A nanobody against a DUF4440 domain-containing protein from Methanobrevibacter

The surface this nanobody covers on its target, a DUF4440 domain-containing protein from Methanobrevibacter, is built mainly of beta strands and their adjoining loops. Aliphatic side chains lie there among polar groups and several aspartates.

The target sequence is: MSDVEILSKRTFGGAEKEVLDSFVEYQQALIDKNEDKLNELMADDYILTHMSGKKQTKAQFIEEVMNGTLNYFKSEIHDPNILFDDDENATFISDVTLTARVYGASGAWTIDTVMDFKKINGKWIIGKWDT

The starting nanobody is: EVQLVESGGGLVQPGGSLTLSCAASGFTISNYFMAWYRQAPGKKRELVAGITRRSRTYYMDSVKGRFTISRDNAKNSVYLQMNSLRAEDTAVYYCARLLSQNSGRGGNHHWGQGTLVTVSS

Here is the predicted structure of the unmutated complex.
């Protein structure tokens, strides 16, 4: 059984499934602390914005995952929606319940998750894809 | 200070129309995915409509063809035009600024206080 679960009443196919699979792979890579996979799935110039307004580079984020400052155990993806801007640009949105220990606090949090994806060489890559 | 102020809710008969407005301050709406959510009593909040940074739109199936999300970047405002309203559309409607994946506990999306829409004969 995967540590990442999709909790939805509908099924996903085609490009929708491809984006969802990339998100699942990303969540699993966080749980597994799979640095190589995280590097594959995230754009090199991606900047993460925390709820506090704090910004992190891809490298800073991955460092915190790898050193256990951000420590993820389980991901539950509730009723995901994938919005396509075109064949190569999508926005993933879902309520995601993360079981984690982050900055010293342990718990389970449901986060309204939004994530931009761009299809590059047949693979959906996480990034802030500006126009 | 980030603020989202919804307006335009009210009581309307089935088949009627309303326009919801969301005035944003403290940030530039064109840099974010902006959305309308709704919550009826006893139900989970649900995404009704969204508009991407590239102005592509999403609608839940039950509102497609009836609702239109739009934004006016000059007024820093988001709108939801609701036509052919049904009793099932009765809910508190929330404007939201959604952020990319957060790394920790507690999402930090910003929500307005909501505006009540009641569709009743």
């Amino acid at each position: 059984m995967s540590d990442v679960e999709i909790l939805s009443k509908r099924t996903f196919g085609g490009a929708e499934k491809e984006v969802l699979d990339s998100f699942v792979e990303y969540q699993q890579a966080l749980i597994d602390k799979n640095e190589d996979k995280l590097n594959e799935l995230m754009a090199d110039d991606y900047i993460l914005t925390h709820m506090s307004g704090k910004k992190q580079t891809k490298a800073q984020f991955i460092e915190e995952v790898m050193n256990g400052t951000l420590n993820y155990f389980k991901s539950e993806i509730h009723d995901p929606n994938i919005l396509f801007d075109d064949d190569e640009n999508a926005t993933f949105i879902s309520d995601v319940t993360l079981t984690a220990r982050v900055y010293g606090a342990s718990g389970a949090w449901t986060i309204d998750t939004v994530m931009d994806f761009k299809k590059i060489n047949g693979k959906w890559i996480i990034g802030k894809w500006d126009t | 200070e980030v603020q989202l102020v919804e307006s335009g809710g009210g009581l309307v008969q089935p088949g009627g129309s309303l326009t919801l407005s969301c005035a944003a301050s403290g940030f530039t709406i064109s840099n974010y995915f902006m959305a309308w959510y709704r919550q009826a009593p006893g139900k989970k909040r649900e995404l009704v409509a969204g508009i991407t940074r590239r102005s592509r739109t999403y609608y839940m199936d039950s509102v497609k063809g009836r609702f239109t999300i739009s934004r006016d970047n000059a007024k820093n405002s988001v709108y939801l035009q609701m036509n052919s309203l049904r009793a099932e559309d009765t809910a508190v409607y929330y404007c939201a600024r959604l952020l990319s994946q957060n790394s920790g506990r507690g999402g930090n999306h910003h929500w307005g206080q909501g505006t009540l829409v009641t569709v009743s004969s």

Residues are numbered sequentially along each chain, not by an antibody convention. At the outset, binder F33 in CDR1 rests on target L83, T91 and I93, CDR2 gathers around target D85, and CDR3 meets the target strand from D112 to V114. Each candidate is made from the best design so far, called the parent sequence, and compared with it. All structures and outcomes here are computed predictions, plausible but untested by experiment.

1. The edit L98->D, in CDR3, is predicted to diminish binding sharply. The parent's leucine lies against target V114, whereas the aspartate candidate cannot be placed on the target with confidence. Putting a charge against a nonpolar side chain probably costs hydration and returns little. Leucine stays.

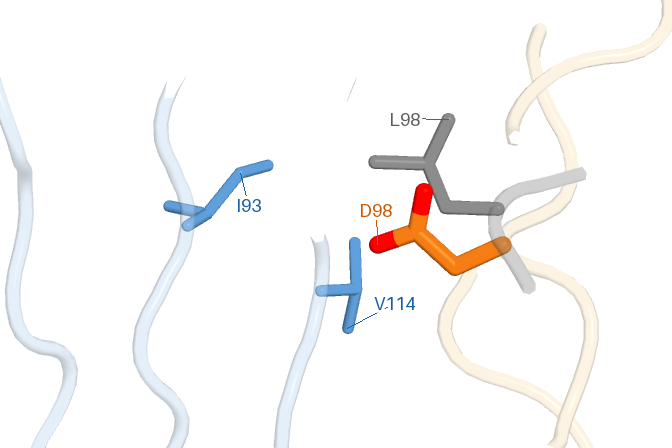
Binder edit L98->D laid onto the parent's pose, with the old side chain gray, the new one orange, and target I93 and V114 blue. Here and below, any dashes link polar atoms that lie close in one sampled model; the text goes by what most predictions agree on, which may be fewer bonds.

2. With Q101->F, also in CDR3, the candidate ranks lower and is set aside. The glutamine touches target T113, and its backbone hydrogen-bonds to that of target V114. No reliable pose emerges for phenylalanine, so it is only an inference that the rigid ring hinders this close approach of the two backbones.

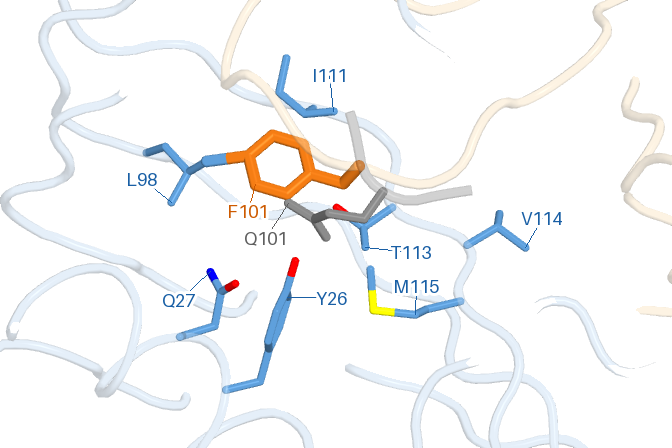
Binder edit Q101->F, with target residues including T113, V114 and M115.

3. Predicted binding is essentially unchanged by H109->N in CDR3. Histidine hydrogen-bonds to the backbone of target D112 and sits against both D112 and V114, while asparagine only grazes D112. Salt bridges from binder R45 to target D95 and binder R54 to target D85 also disappear, as does the contact of binder Q101 with target T113. These interactions may be dispensable, but the parent sequence is retained.

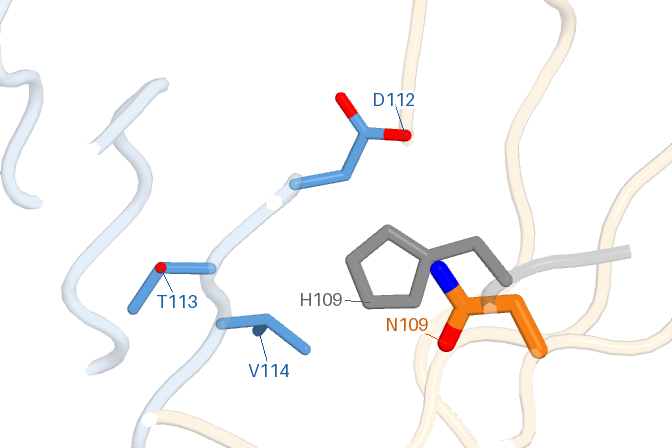
Binder edit H109->N beside target D112, T113 and V114.

4. The modelled interaction gets weaker with L98->W. Leucine's contact with target V114 gives way to an uncertain binding arrangement. Taken with the aspartate result, this suggests that the position needs a side chain both nonpolar and moderate in size. The edit is dropped.

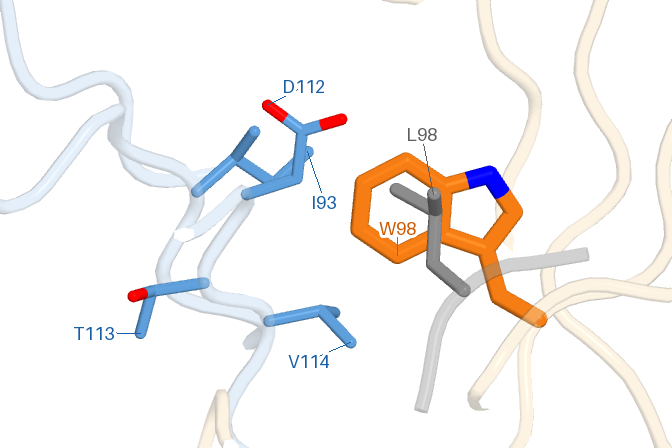
Binder edit L98->W with target I93, D112, T113 and V114.

5. The CDR3 edit L99->V comes out ahead in the prediction. Either residue only brushes target V114, and the salt bridges of binder R45 and R54 to target D95 and D85, respectively, are lost, so the contacts do not explain the gain. Beta-branched valine may favor a useful loop shape. This candidate becomes the parent sequence.

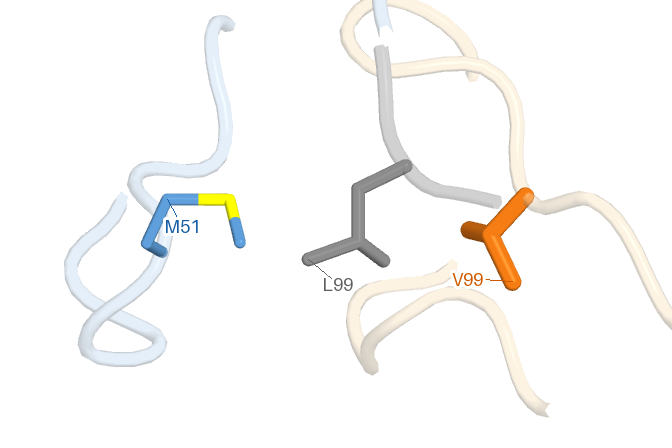
Binder edit L99->V, shown with target M51.

6. Predicted binding is greatly reduced by N102->D in CDR3. Asparagine nestles against target Y46 and D116 and hydrogen-bonds to the D116 backbone. Aspartate instead bonds to target Y26 and touches target L48 in a shifted pose. New contacts form elsewhere, but binder T52 leaves target D85 and binder S100 loses its bond to target D116. A carboxylate lacks the amide's hydrogen-bond donor and is probably repelled by D116. Asparagine is kept.

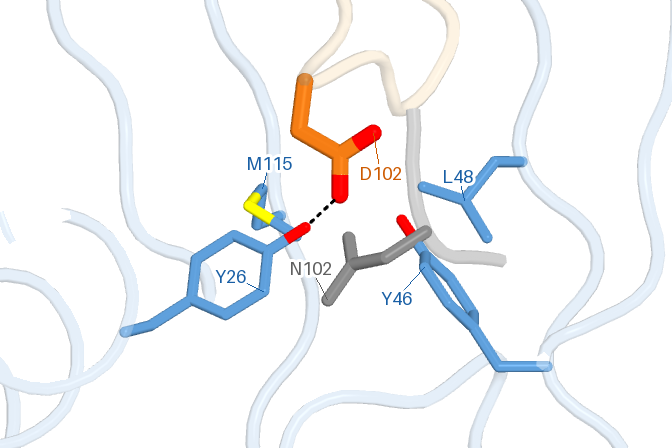
Binder edit N102->D, with the parent laid onto the new pose, among target Y26, Y46, L48 and M115.

7. Pairing I29->L in CDR1 with Y58->F in CDR2 leaves the ranking about level. Binder position 29 has no persistent target contact in either form. At 58, tyrosine's hydrogen bonds to the backbone of target F84 and D85 vanish, while phenylalanine still lies on target L83 and also meets N81. The ring may matter more than its hydroxyl, though the paired edit clouds that reading. Neither is adopted.

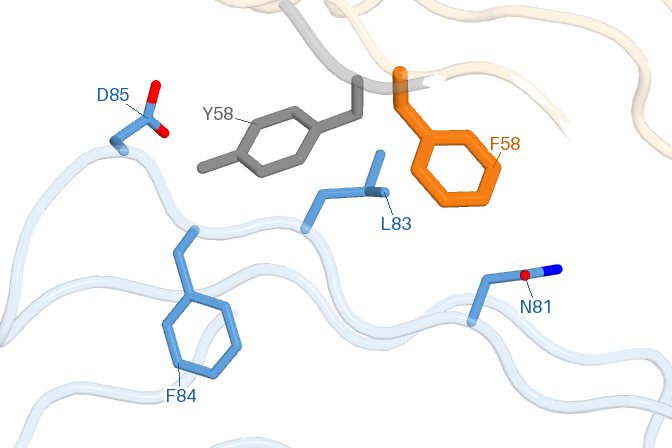
Binder edit Y58->F near target N81, L83, F84 and D85.

8. In CDR1, F33->N is predicted to boost binding. The ring's packing against target L83 and I93 is exchanged for a hydrogen bond to target T91. Binder R45 and R54 regain their salt bridges and binder S100 reaches target V114, although binder W111 loses touch with target D112. A small amide plausibly suits the threonine hydroxyl and lets neighboring loops settle. The edit joins V99 in the parent sequence.

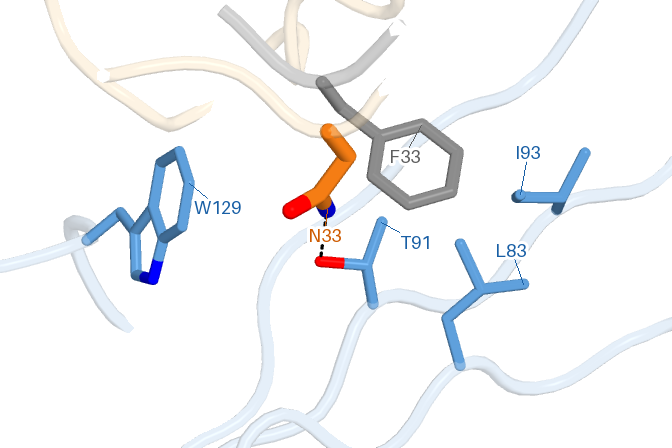
Binder edit F33->N with target L83, T91, I93 and W129.

9. The CDR2 edit R53->F makes no appreciable difference to predicted binding. Both side chains lean on target W129. Arginine's flat guanidinium group and a phenyl ring can each pack against tryptophan, which may be why they are interchangeable here. Arginine remains.

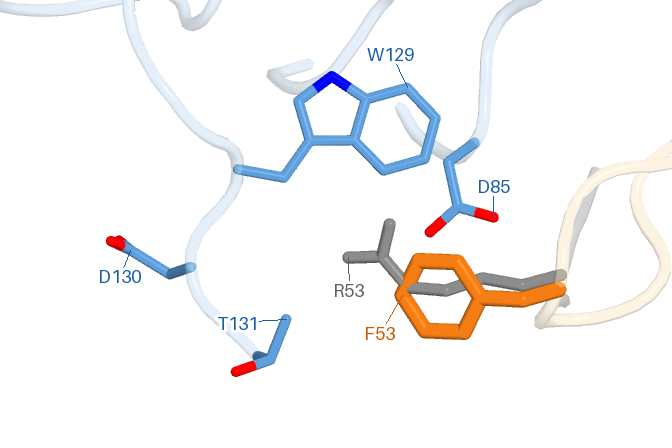
Binder edit R53->F beside target D85, W129, D130 and T131.

10. The candidate carrying G50->E, in CDR2, comes out far behind in the prediction. Glycine makes only glancing contact with target L83, and glutamate yields no dependable pose. There is probably little room for a long side chain, least of all a charged one beside leucine. The edit is discarded.

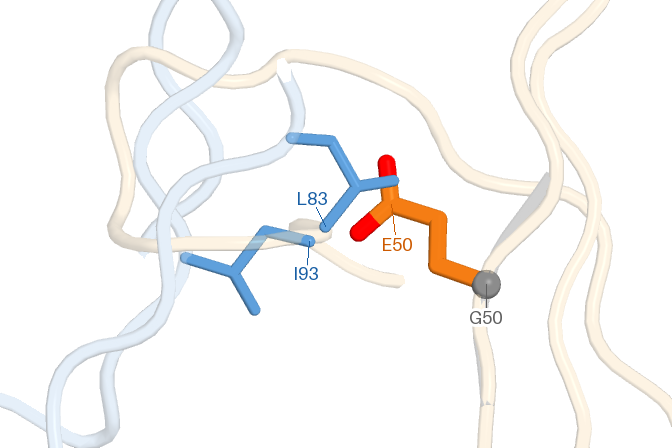
Binder edit G50->E laid onto the parent's pose, with target L83 and I93.

11. Predicted binding is improved by Y58->H. In this parent, tyrosine hydrogen-bonds to target N81 and rests against N81 and L83, and histidine does the same. Binder R45 loses its salt bridge to target D95, so the contacts offer no clear reason for the gain. The smaller polar ring may simply fit more easily. Histidine is carried forward.

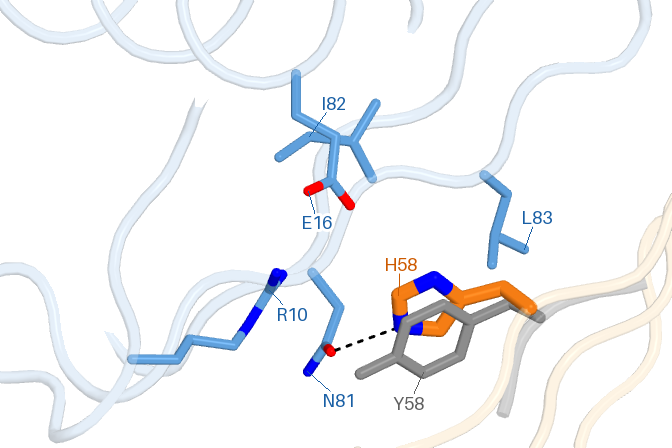
Binder edit Y58->H, with target residues including N81, I82 and L83.

12. With R53->S and N102->V together, the modelled interaction gets much weaker. Binder position 53 has only marginal contacts before and after. At 102, valine gives up asparagine's bond to the target D116 backbone and lies among target Y46, L48 and F61. The pose moves, breaking hydrogen bonds from binder Q101 to target T49 and V114, and from binder G104 to target K55. Loss of the amide is a likely contributor, but neither edit is isolated, and neither is kept.

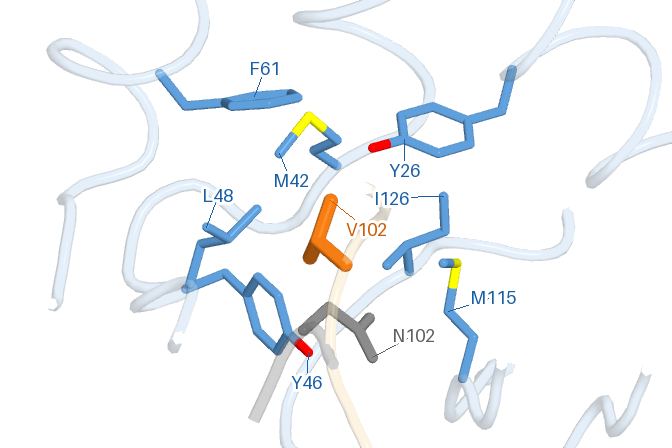
Binder edit N102->V, with the parent laid onto the new pose, near target residues including Y46, L48 and F61.

13. Combining R54->T in CDR2 with N102->D gives a candidate that ranks far lower. Threonine hydrogen-bonds to target D85 but forfeits arginine's salt bridges to D85 and D86. The new aspartate again leaves target D116 for Y26, the pose shifts, and binder Q101 and G104 lose the same bonds as in the preceding candidate. Since N102->D alone is very costly in an earlier parent, it could account for this result, leaving the effect of R54->T unclear. The parent sequence stands.

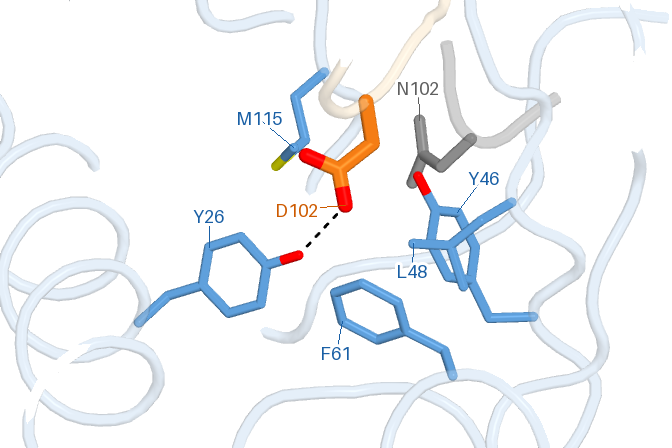
Binder edit N102->D, with the parent laid onto the new pose, among target Y26, Y46, L48, F61 and M115.

14. The pair R56->T in CDR2 and H109->N comes out ahead in the prediction. Threonine preserves arginine's packing and backbone bond at target D85 and adds a hydrogen bond to its side chain. Asparagine trades histidine's packing on target D112 and V114 for a bond to the D112 backbone. Elsewhere, binder R53 gains a salt bridge to target D116 and binder L98 reaches target I93, while binder H58 lets go of target N81. The earlier neutrality of H109->N hints at a role for threonine, but that parent differs, so the credit stays with the pair. Both enter the parent sequence.

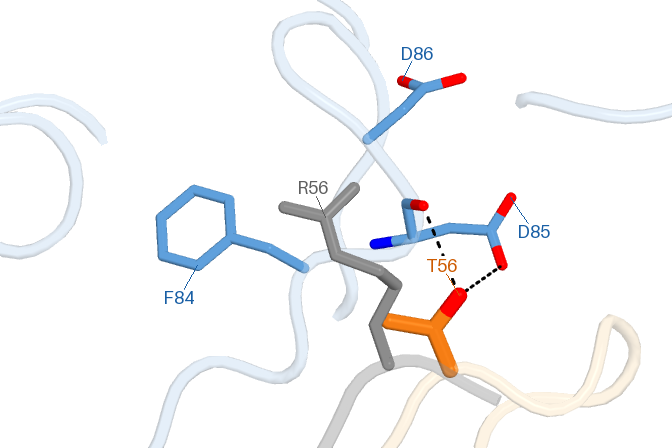
Binder edit R56->T beside target F84, D85 and D86.

15. Predicted binding is reduced by the reversion V99->L. Once more, both residues scarcely reach target V114. Binder R53 and R105 lose salt bridges to target D116 and D130, respectively, and binder T56 loses its bond to the target D85 side chain, although binder R54 gains a bridge to target D86. Valine is thus preferred in two backgrounds, perhaps through an indirect effect on loop shape, and it stays.

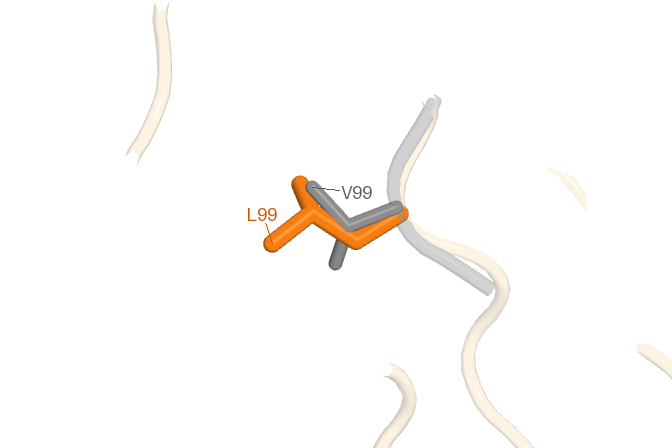
Binder edit V99->L, with no target residue near enough to be drawn.

The best design overall is candidate 14, which carries F33->N, R56->T, Y58->H, L99->V and H109->N. It ranks far higher than the starting nanobody, and its interface is predicted with confidence.

Its sequence is: EVQLVESGGGLVQPGGSLTLSCAASGFTISNYNMAWYRQAPGKKRELVAGITRRSTTHYMDSVKGRFTISRDNAKNSVYLQMNSLRAEDTAVYYCARLVSQNSGRGGNNHWGQGTLVTVSS

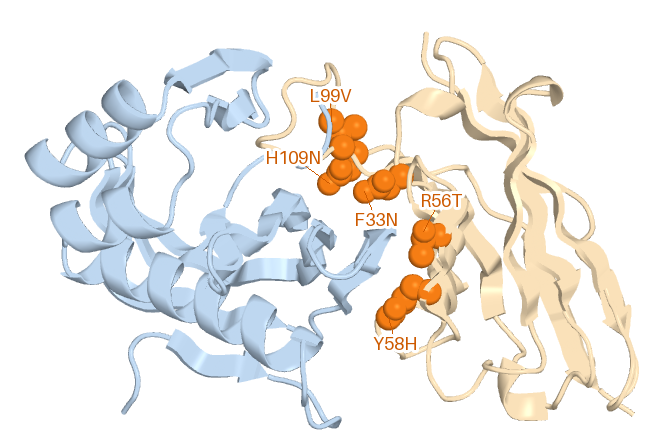
The whole final complex, with the target pale blue, the binder pale orange, and side chains that differ from the start as orange spheres.

Against this target, the predictions favor a CDR3 that combines backbone hydrogen bonds with modest nonpolar packing. Binder Q101 pairs with the backbone of target T49 and V114, while binder S100 and N102 hydrogen-bond to target D116, with a neutral amide preferred at 102. A medium-sized aliphatic residue at binder 98 covers target I93 and V114. Valine is favored over leucine at 99 despite making little contact.

In CDR1 and CDR2, the predictions favor compact polar side chains: binder N33 against target T91, binder T52 and T56 against target D85, and binder H58 over target L83, where it also bonds to the I82 backbone. Binder R53 and R105 form salt bridges around target D116 and D130, although phenylalanine serves about equally at 53 in an earlier parent, and some salt bridges come and go without tracking the ranking.

The edits to avoid, by these predictions, are acidic residues at binder 50, 98 and 102, and bulky aromatic rings at 98 and 101. Every candidate that gives up N102, alone or with another edit, shifts on the target and ranks far lower.